The binder covers a mixed surface on the TfoX N-terminal domain-containing protein from Acidihalobacter: a loop bearing a phenylalanine, neighbouring strands with methionines and tyrosines, and several charged side chains among them. It is a minibinder of 63 residues that meets this surface mainly with its first two helices.

Target sequence: MAKPHPDSEFVAYVLELMQPLGPVRARRMFGGHGLFLDDRMFALIVHGTLYLKTDDQNRKAFERHGLPPFSYTARNRVVSIAYHQAPEDSLEDADAMRAWAQSARAASLRAAR

Starting binder sequence: DSNLIKLHLFLLVEEKAEGATAKEAEKMAEKIFEKILKSDKKLSPKEIEKIIDDVVKEWEAVQ

Backbone model:
């Protein structure tokens, strides 16, 4: 039996906020949790922070709100991926979460084509 | 540390391996990570990209 992840309560809270999107599933993977719809990842939670998938079409909205991409250090280099921090108001309001999370879901669907 | 690298590899595989399930992409990410670890020398970005492409091609070949 695996030990509970430190982020488990936060993951459950985010899933509750995301219910209007449909049956979002969290999967513990590597150092965090992936959030999936239709077996396509559109969000991730690492160290208590929610990140939402971006691409060329939705990235500017995140940048305008000062929302940085997820990044980590490998071999003294900062590496960034196309998942940007969710705005704080999305964590406080289900309607805001729906809008921002749907933007990420749209990006994940575009990537699947 | 190694988990974050594997997560990044998973995301790269998910973009390249059209039609792969999350479980298949996770397996490919682990396989790529193992190949990187087995190298006795520091791999360039191009060499890592080659490993990723080869693992995805192997998966495609058995679909």
């Amino acid at each position: 039996m695996a030990k509970p992840h430190p982020d488990s309560e936060f993951v459950a809270y985010v899933l509750e906020l995301m219910q209007p999107l449909g049956p979002v599933r969290a999967r513990r993977m590597f150092g965090g949790h992936g959030l999936f719809l239709d077996d396509r990842m559109f969000a991730l939670i690492v160290h208590g922070t929610l990140y939402l998938k971006t691409d060329d079409q939705n990235r500017k909205a995140f940048e305008r709100h000062g929302l940085p991409p997820f990044s980590y250090t490998a071999r003294n280099r900062v590496v960034s991926i196309a998942y940007h921090q969710a705005p704080e108001d999305s964590l406080e309001d289900a309607d805001a979460m729906r809008a921002w999370a749907q933007s990420a879901r749209a990006a994940s669907l575009r990537a699947a084509r | 540390d190694s988990n974050l690298i594997k997560l990044h590899l998973f995301l790269l595989v998910e973009e390249k391996a059209e039609g792969a399930t999350a479980k298949e992409a996770e397996k490919m990410a682990e396989k790529i990570f193992e190949k990187i670890l087995k190298s006795d020398k520091k791999l360039s970005p191009k060499e890592i990209e080659k490993i990723i492409d080869d693992v995805v091609k192997e998966w495609e070949a058995v679909q």

At the start, binder helices 1 and 2 gather around target F30. Along helix 1, binder L4 and H8 meet target Y72, while binder F10 and L11 rest on target M41. All structures and binding outcomes here come from computation, not measurement. Each trial mutates the parent sequence, meaning the best design so far, and is compared with it.

What happens with N3R+K6R, near the start of helix 1?

Prediction: The pair is expected to hurt. In the parent sequence, binder N3 lies against target F30 and G31, and binder K6 also leans on that phenylalanine. The mutant cannot be placed reliably. Bulky guanidinium groups may fit this loop poorly, but neither mutation can be blamed alone.

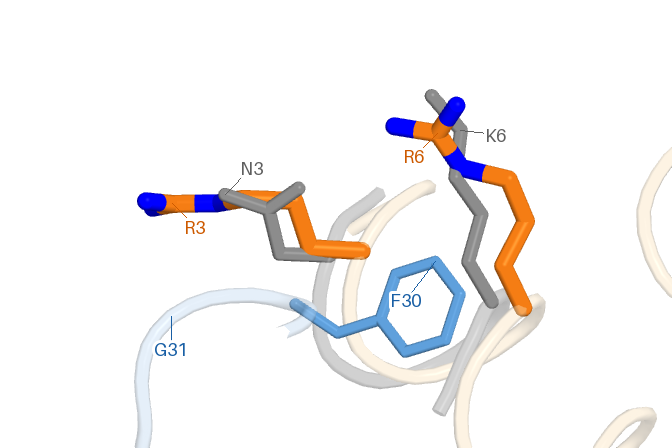
Binder N3R+K6R beside target F30 and G31, with old side chains in gray, new ones in orange and target residues in blue. Throughout, dashed lines are the polar contacts of just the one model drawn; the description keeps to bonds found in a majority of the models.

How does N3W+F10V, also in helix 1, fare?

Prediction: It scores far below the parent sequence. Binder F10 normally sits among target M29, F30, F36 and M41. Valine probably leaves that hydrophobic patch underfilled, and tryptophan may crowd the target loop where binder N3 sat. Both are inferences, since the new binding geometry is uncertain.

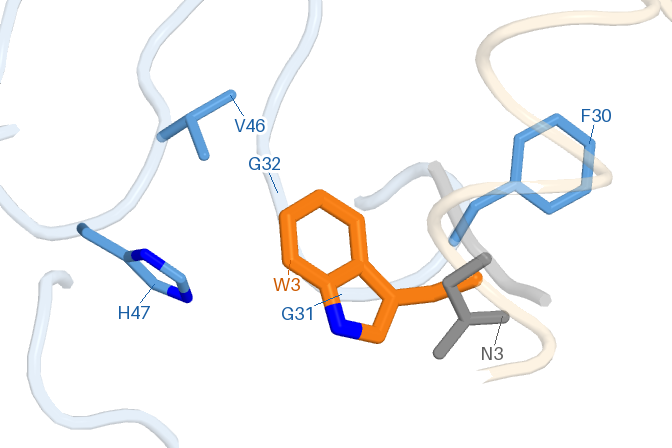
Binder N3W with target F30, G31, G32, V46 and H47.

What does E26D do in helix 2?

Prediction: This mutation is predicted to destabilize the complex. Binder E26 forms a salt bridge with target R27 and lies against target F30. Aspartate keeps the charge but is one methylene shorter, so reach seems to matter, although there is no dependable structure to confirm it.

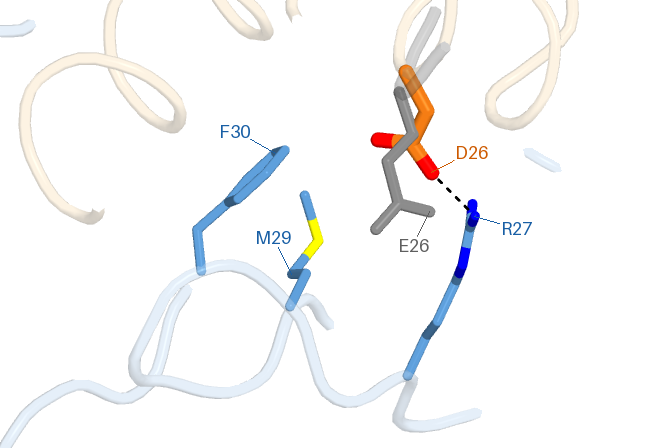
Binder E26D with target R27, M29 and F30.

What follows from L7F+F10M in helix 1?

Prediction: The modelled interface deteriorates. Binder L7 and F10 both touch target F30 in the parent sequence, and where their replacements sit is unresolved. Both remain hydrophobic, which suggests that shape matters at one or both positions.

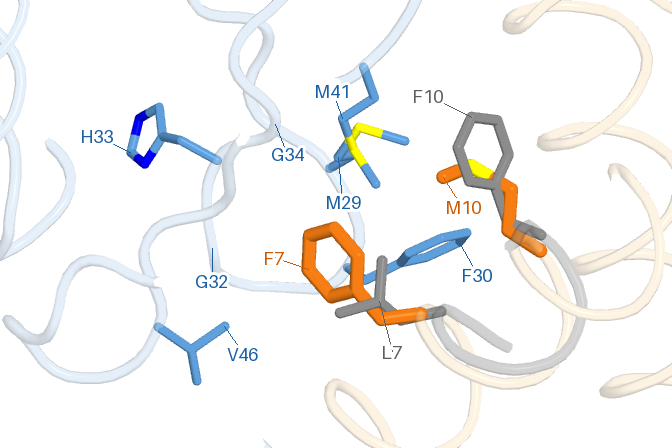
Binder L7F+F10M with target residues including M29, F30, M41 and V46.

How does the design respond to E14D, further along helix 1?

Prediction: It scores below the parent sequence. Binder E14 hydrogen-bonds to the backbone of target M41. A strand backbone has little freedom to move toward a shorter side chain, so aspartate may fall short, though its actual contacts are unknown.

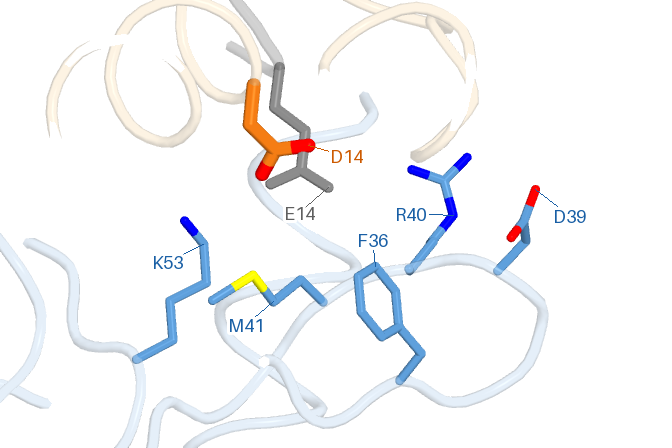
Binder E14D with target F36, D39, R40, M41 and K53.

And E15M, at the next position?

Prediction: Methionine here is expected to hurt. Binder E15 makes a salt bridge with target K53, which a nonpolar side chain cannot replace. No clear bound arrangement emerges, but leaving that lysine without its partner is a plausible cost.

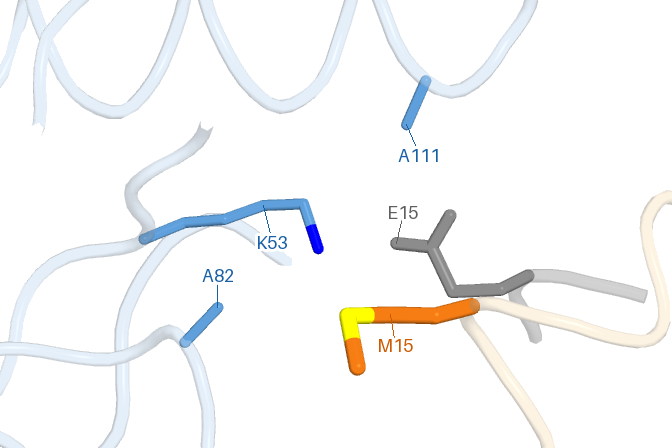
Binder E15M with target K53, A82 and A111.

What about I5T+E30D, with mutations in helices 1 and 2?

Prediction: Together they are predicted to destabilize the complex. Binder I5 only grazes target Y72, while binder E30 rests on target F30. The mutant's placement is too uncertain to explain the result. Both replacements offer less nonpolar surface and generally suit helices less well, and either could contribute.

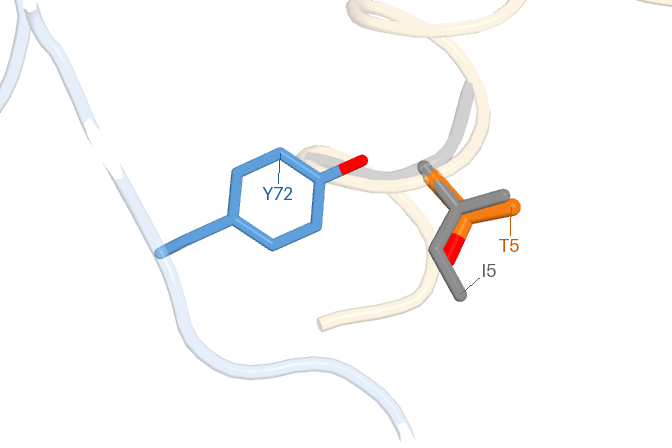
Binder I5T with target Y72.

What is the effect of K6F in helix 1?

Prediction: The modelled interface deteriorates sharply. Binder K6 lies along target F30, and one might imagine a second ring stacking there, yet the mutant finds no convincing position. Lysine's flexible chain may cover the ring while keeping its charge in water, which a rigid phenylalanine cannot imitate.

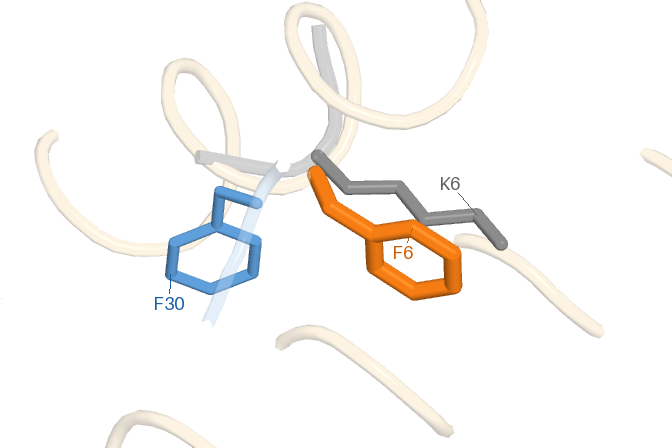
Binder K6F with target F30.

How does N3E+E14Q in helix 1 compare?

Prediction: The pair is expected to help, and it becomes the parent sequence. Binder E3 keeps the contact with target F30 but not G31. Binder Q14 loses the hydrogen bond to the target M41 backbone and only brushes target F36, D39, R40 and M41, while binder L11 leaves target I81. These thinner contacts do not explain the gain. Removing a negative charge near target D39 might contribute, but the two mutations are not tested separately.

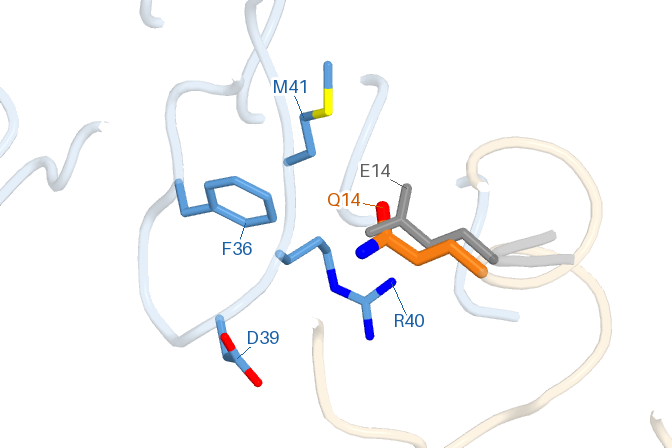
Binder E14Q with target F36, D39, R40 and M41.

What happens with L11D, in the middle of helix 1?

Prediction: The modelled interface improves, and the mutation is carried forward. Binder L11 rested on target M41 and Y83. Aspartate gives up the methionine contact but stays against Y83, hydrogen-bonds to it and forms a salt bridge with target K53. Binder Q14 also settles against target R40 and M41, gaining a backbone hydrogen bond with R40. A site that held a hydrophobic residue apparently prefers one that satisfies the nearby lysine and tyrosine hydroxyl.

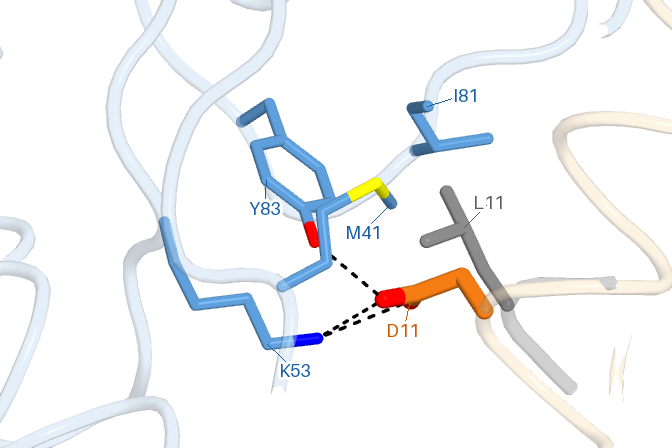
Binder L11D with target M41, K53, I81 and Y83.

What does D11N do at that same position?

Prediction: It is predicted to destabilize the complex greatly. Binder N11 has only a hydrogen bond to target K53 in place of the salt bridge, and no longer engages target Y83. Packing of binder I5 on target Y72 and of binder Q14 on target M41 also goes. Asparagine is nearly the size of aspartate, so the charge is probably what matters.

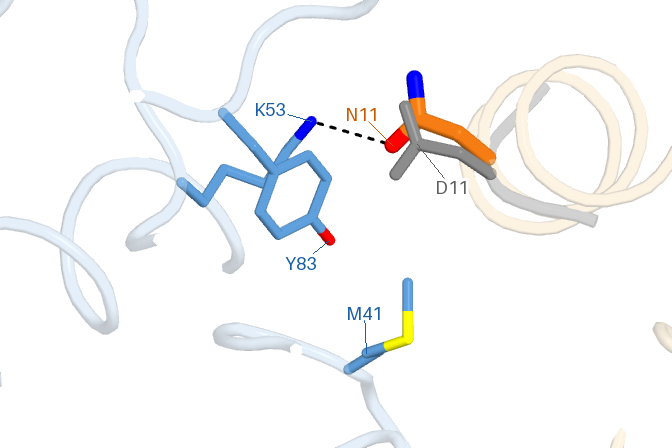
Binder D11N with target M41, K53 and Y83.

How does helix 1 take L7N+F10R?

Prediction: This variant scores far below the parent sequence. Beforehand, binder L7 touches target F30 and L44, and binder F10 fills the patch of target M29, F30, F36 and M41. The new side chains cannot be located with confidence. Burying polar groups there would likely cost them their water with little in return.

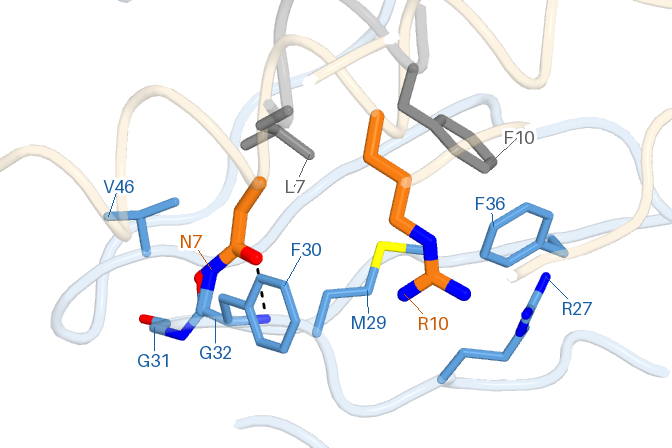
Binder L7N+F10R with target residues including R27, M29, F30 and F36.

What comes of T21S, in the loop before helix 2?

Prediction: It scores about level with the parent sequence, which stays as it is. Threonine and serine alike merely skim target D39, so the lost methyl group seems to do little at the interface.

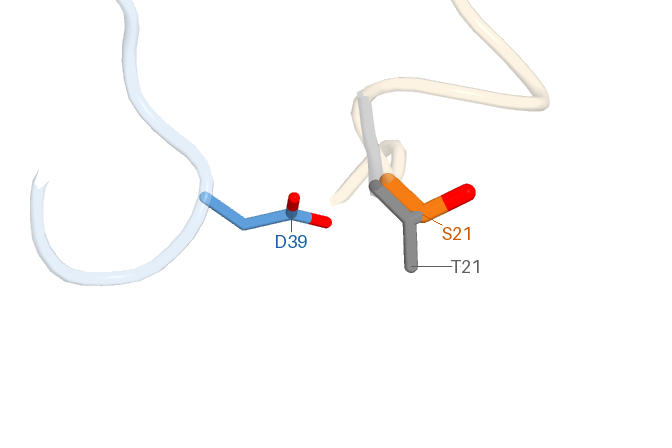
Binder T21S with target D39.

What about D11E+A29S, across helices 1 and 2?

Prediction: The combination is expected to hurt. Binder E11 keeps the salt bridge with target K53 and the hydrogen bond and packing with target Y83, and binder S29 touches target F30 as alanine did. The contacts therefore give no explanation. The longer acid may be strained, or the serine hydroxyl may sit poorly against the ring.

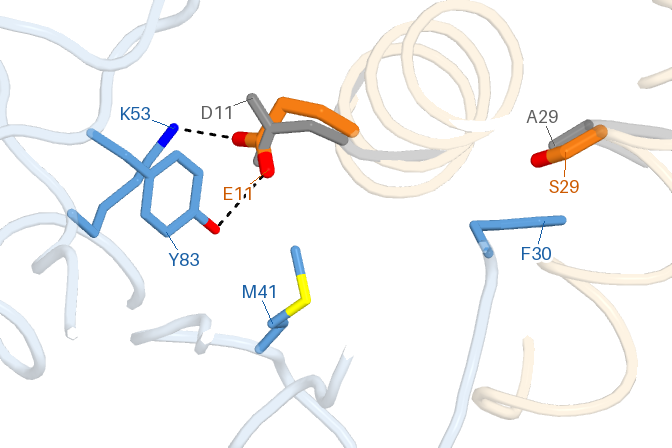
Binder D11E+A29S with target F30, M41, K53 and Y83.

How does L4A+E15N, toward opposite ends of helix 1, fare?

Prediction: It is predicted to stabilize the complex greatly, and both mutations enter the parent sequence. Binder A4 still meets target F70 and Y72, as leucine did. Binder N15 stays against target A111 and trades the salt bridge with target K53 for a hydrogen bond to target R40, while binder L7 loses target L44. With binder D11 already paired to the lysine, a second acid may be unnecessary, and alanine may let the helix sit more comfortably. Either mutation could account for the gain.

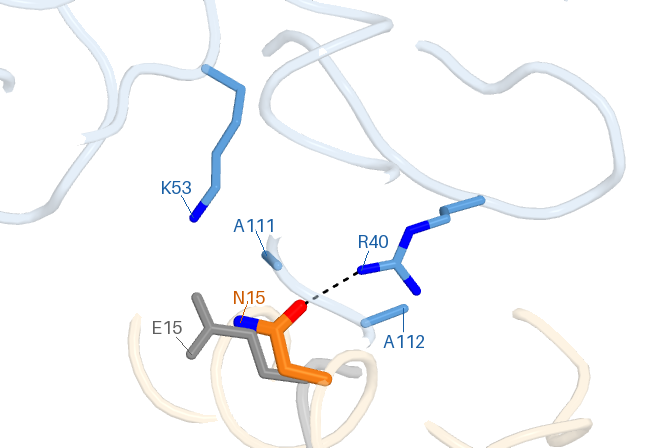
Binder E15N with target R40, K53, A111 and A112.

What follows from K6I+Q14E in helix 1?

Prediction: The modelled interface deteriorates severely. Binder I6 still touches target F30. Binder E14 retains glutamine's hydrogen bonds with target R40 and M41 but stops packing against M41. Elsewhere, binder D11 loses target Y83 and binder N15 loses its hydrogen bond to target R40, although binder L7 gains target L44 and I81. The added charge may upset the polar network, or the branched isoleucine may shift the helix.

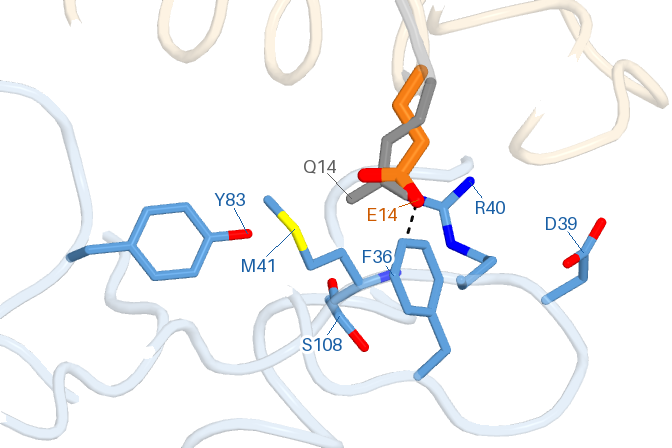
Binder Q14E with target F36, D39, R40, M41, Y83 and S108.

What is the effect of K6L+N15Y, in the same helix?

Prediction: The pair scores below the parent sequence. Binder L6 keeps the contact with target F30. Binder Y15 spreads over target R40, K53, A111 and A112, and hydrogen-bonds to the target M41 backbone instead of R40. Meanwhile binder Q14 loses its hydrogen bond and packing with target R40. The large ring may win its contacts at its neighbour's expense, though the loss of lysine could also be responsible.

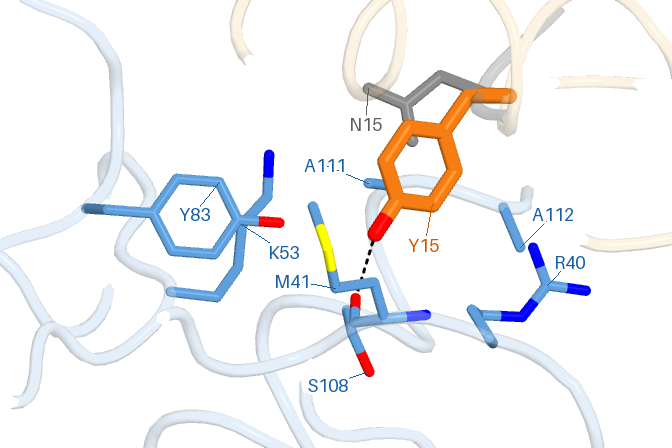
Binder N15Y with target residues including R40, M41, K53, A111 and A112.

Which design comes out best overall?

Prediction: The binder carrying N3E+L4A+L11D+E14Q+E15N scores far above the starting design, and its interface is modelled with confidence.

Final binder sequence: DSEAIKLHLFDLVQNKAEGATAKEAEKMAEKIFEKILKSDKKLSPKEIEKIIDDVVKEWEAVQ

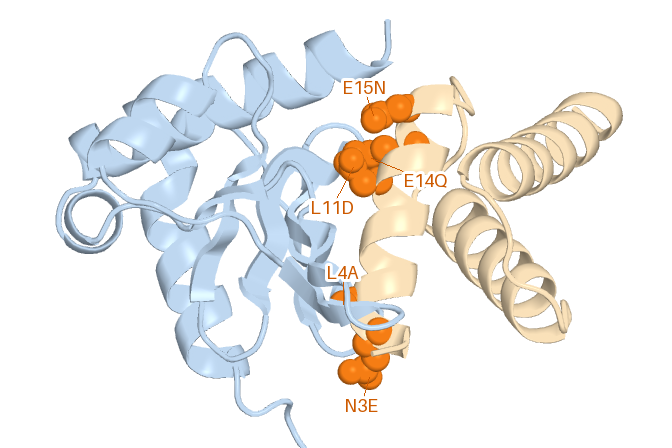
The whole final complex, with the target in pale blue, the binder in pale orange and side chains that differ from the start as orange spheres.

What does this target want from a binder?

The predictions favor a snug enclosure of target F30, formed by binder E3, K6, L7, F10, E26, A29 and E30. Within it, they favor keeping lysine at position 6, leucine at 7, phenylalanine at 10 and an acid at 26 long enough to reach target R27. Every variant that replaces binder K6, L7 or F10 scores lower, although only K6F is tested alone. Target Y72 is covered by binder A4, I5 and H8, the last of which is never varied.

Around target R40, K53 and Y83, the predictions favor polar side chains. The clearest case is aspartate at binder position 11, which scores above both leucine and asparagine. Beside it, the best design has neutral amides at 14 and 15, each introduced with a second mutation that may share the credit.

The predictions argue against phenylalanine at binder position 6, removing the charge at 11 and shortening the acid at 26, and, in the starting design, against aspartate at 14 or methionine at 15. Paired mutations add more tentative warnings against small or charged residues at 10, a polar residue at 7, a return to glutamate at 14 and a bulky ring at 15.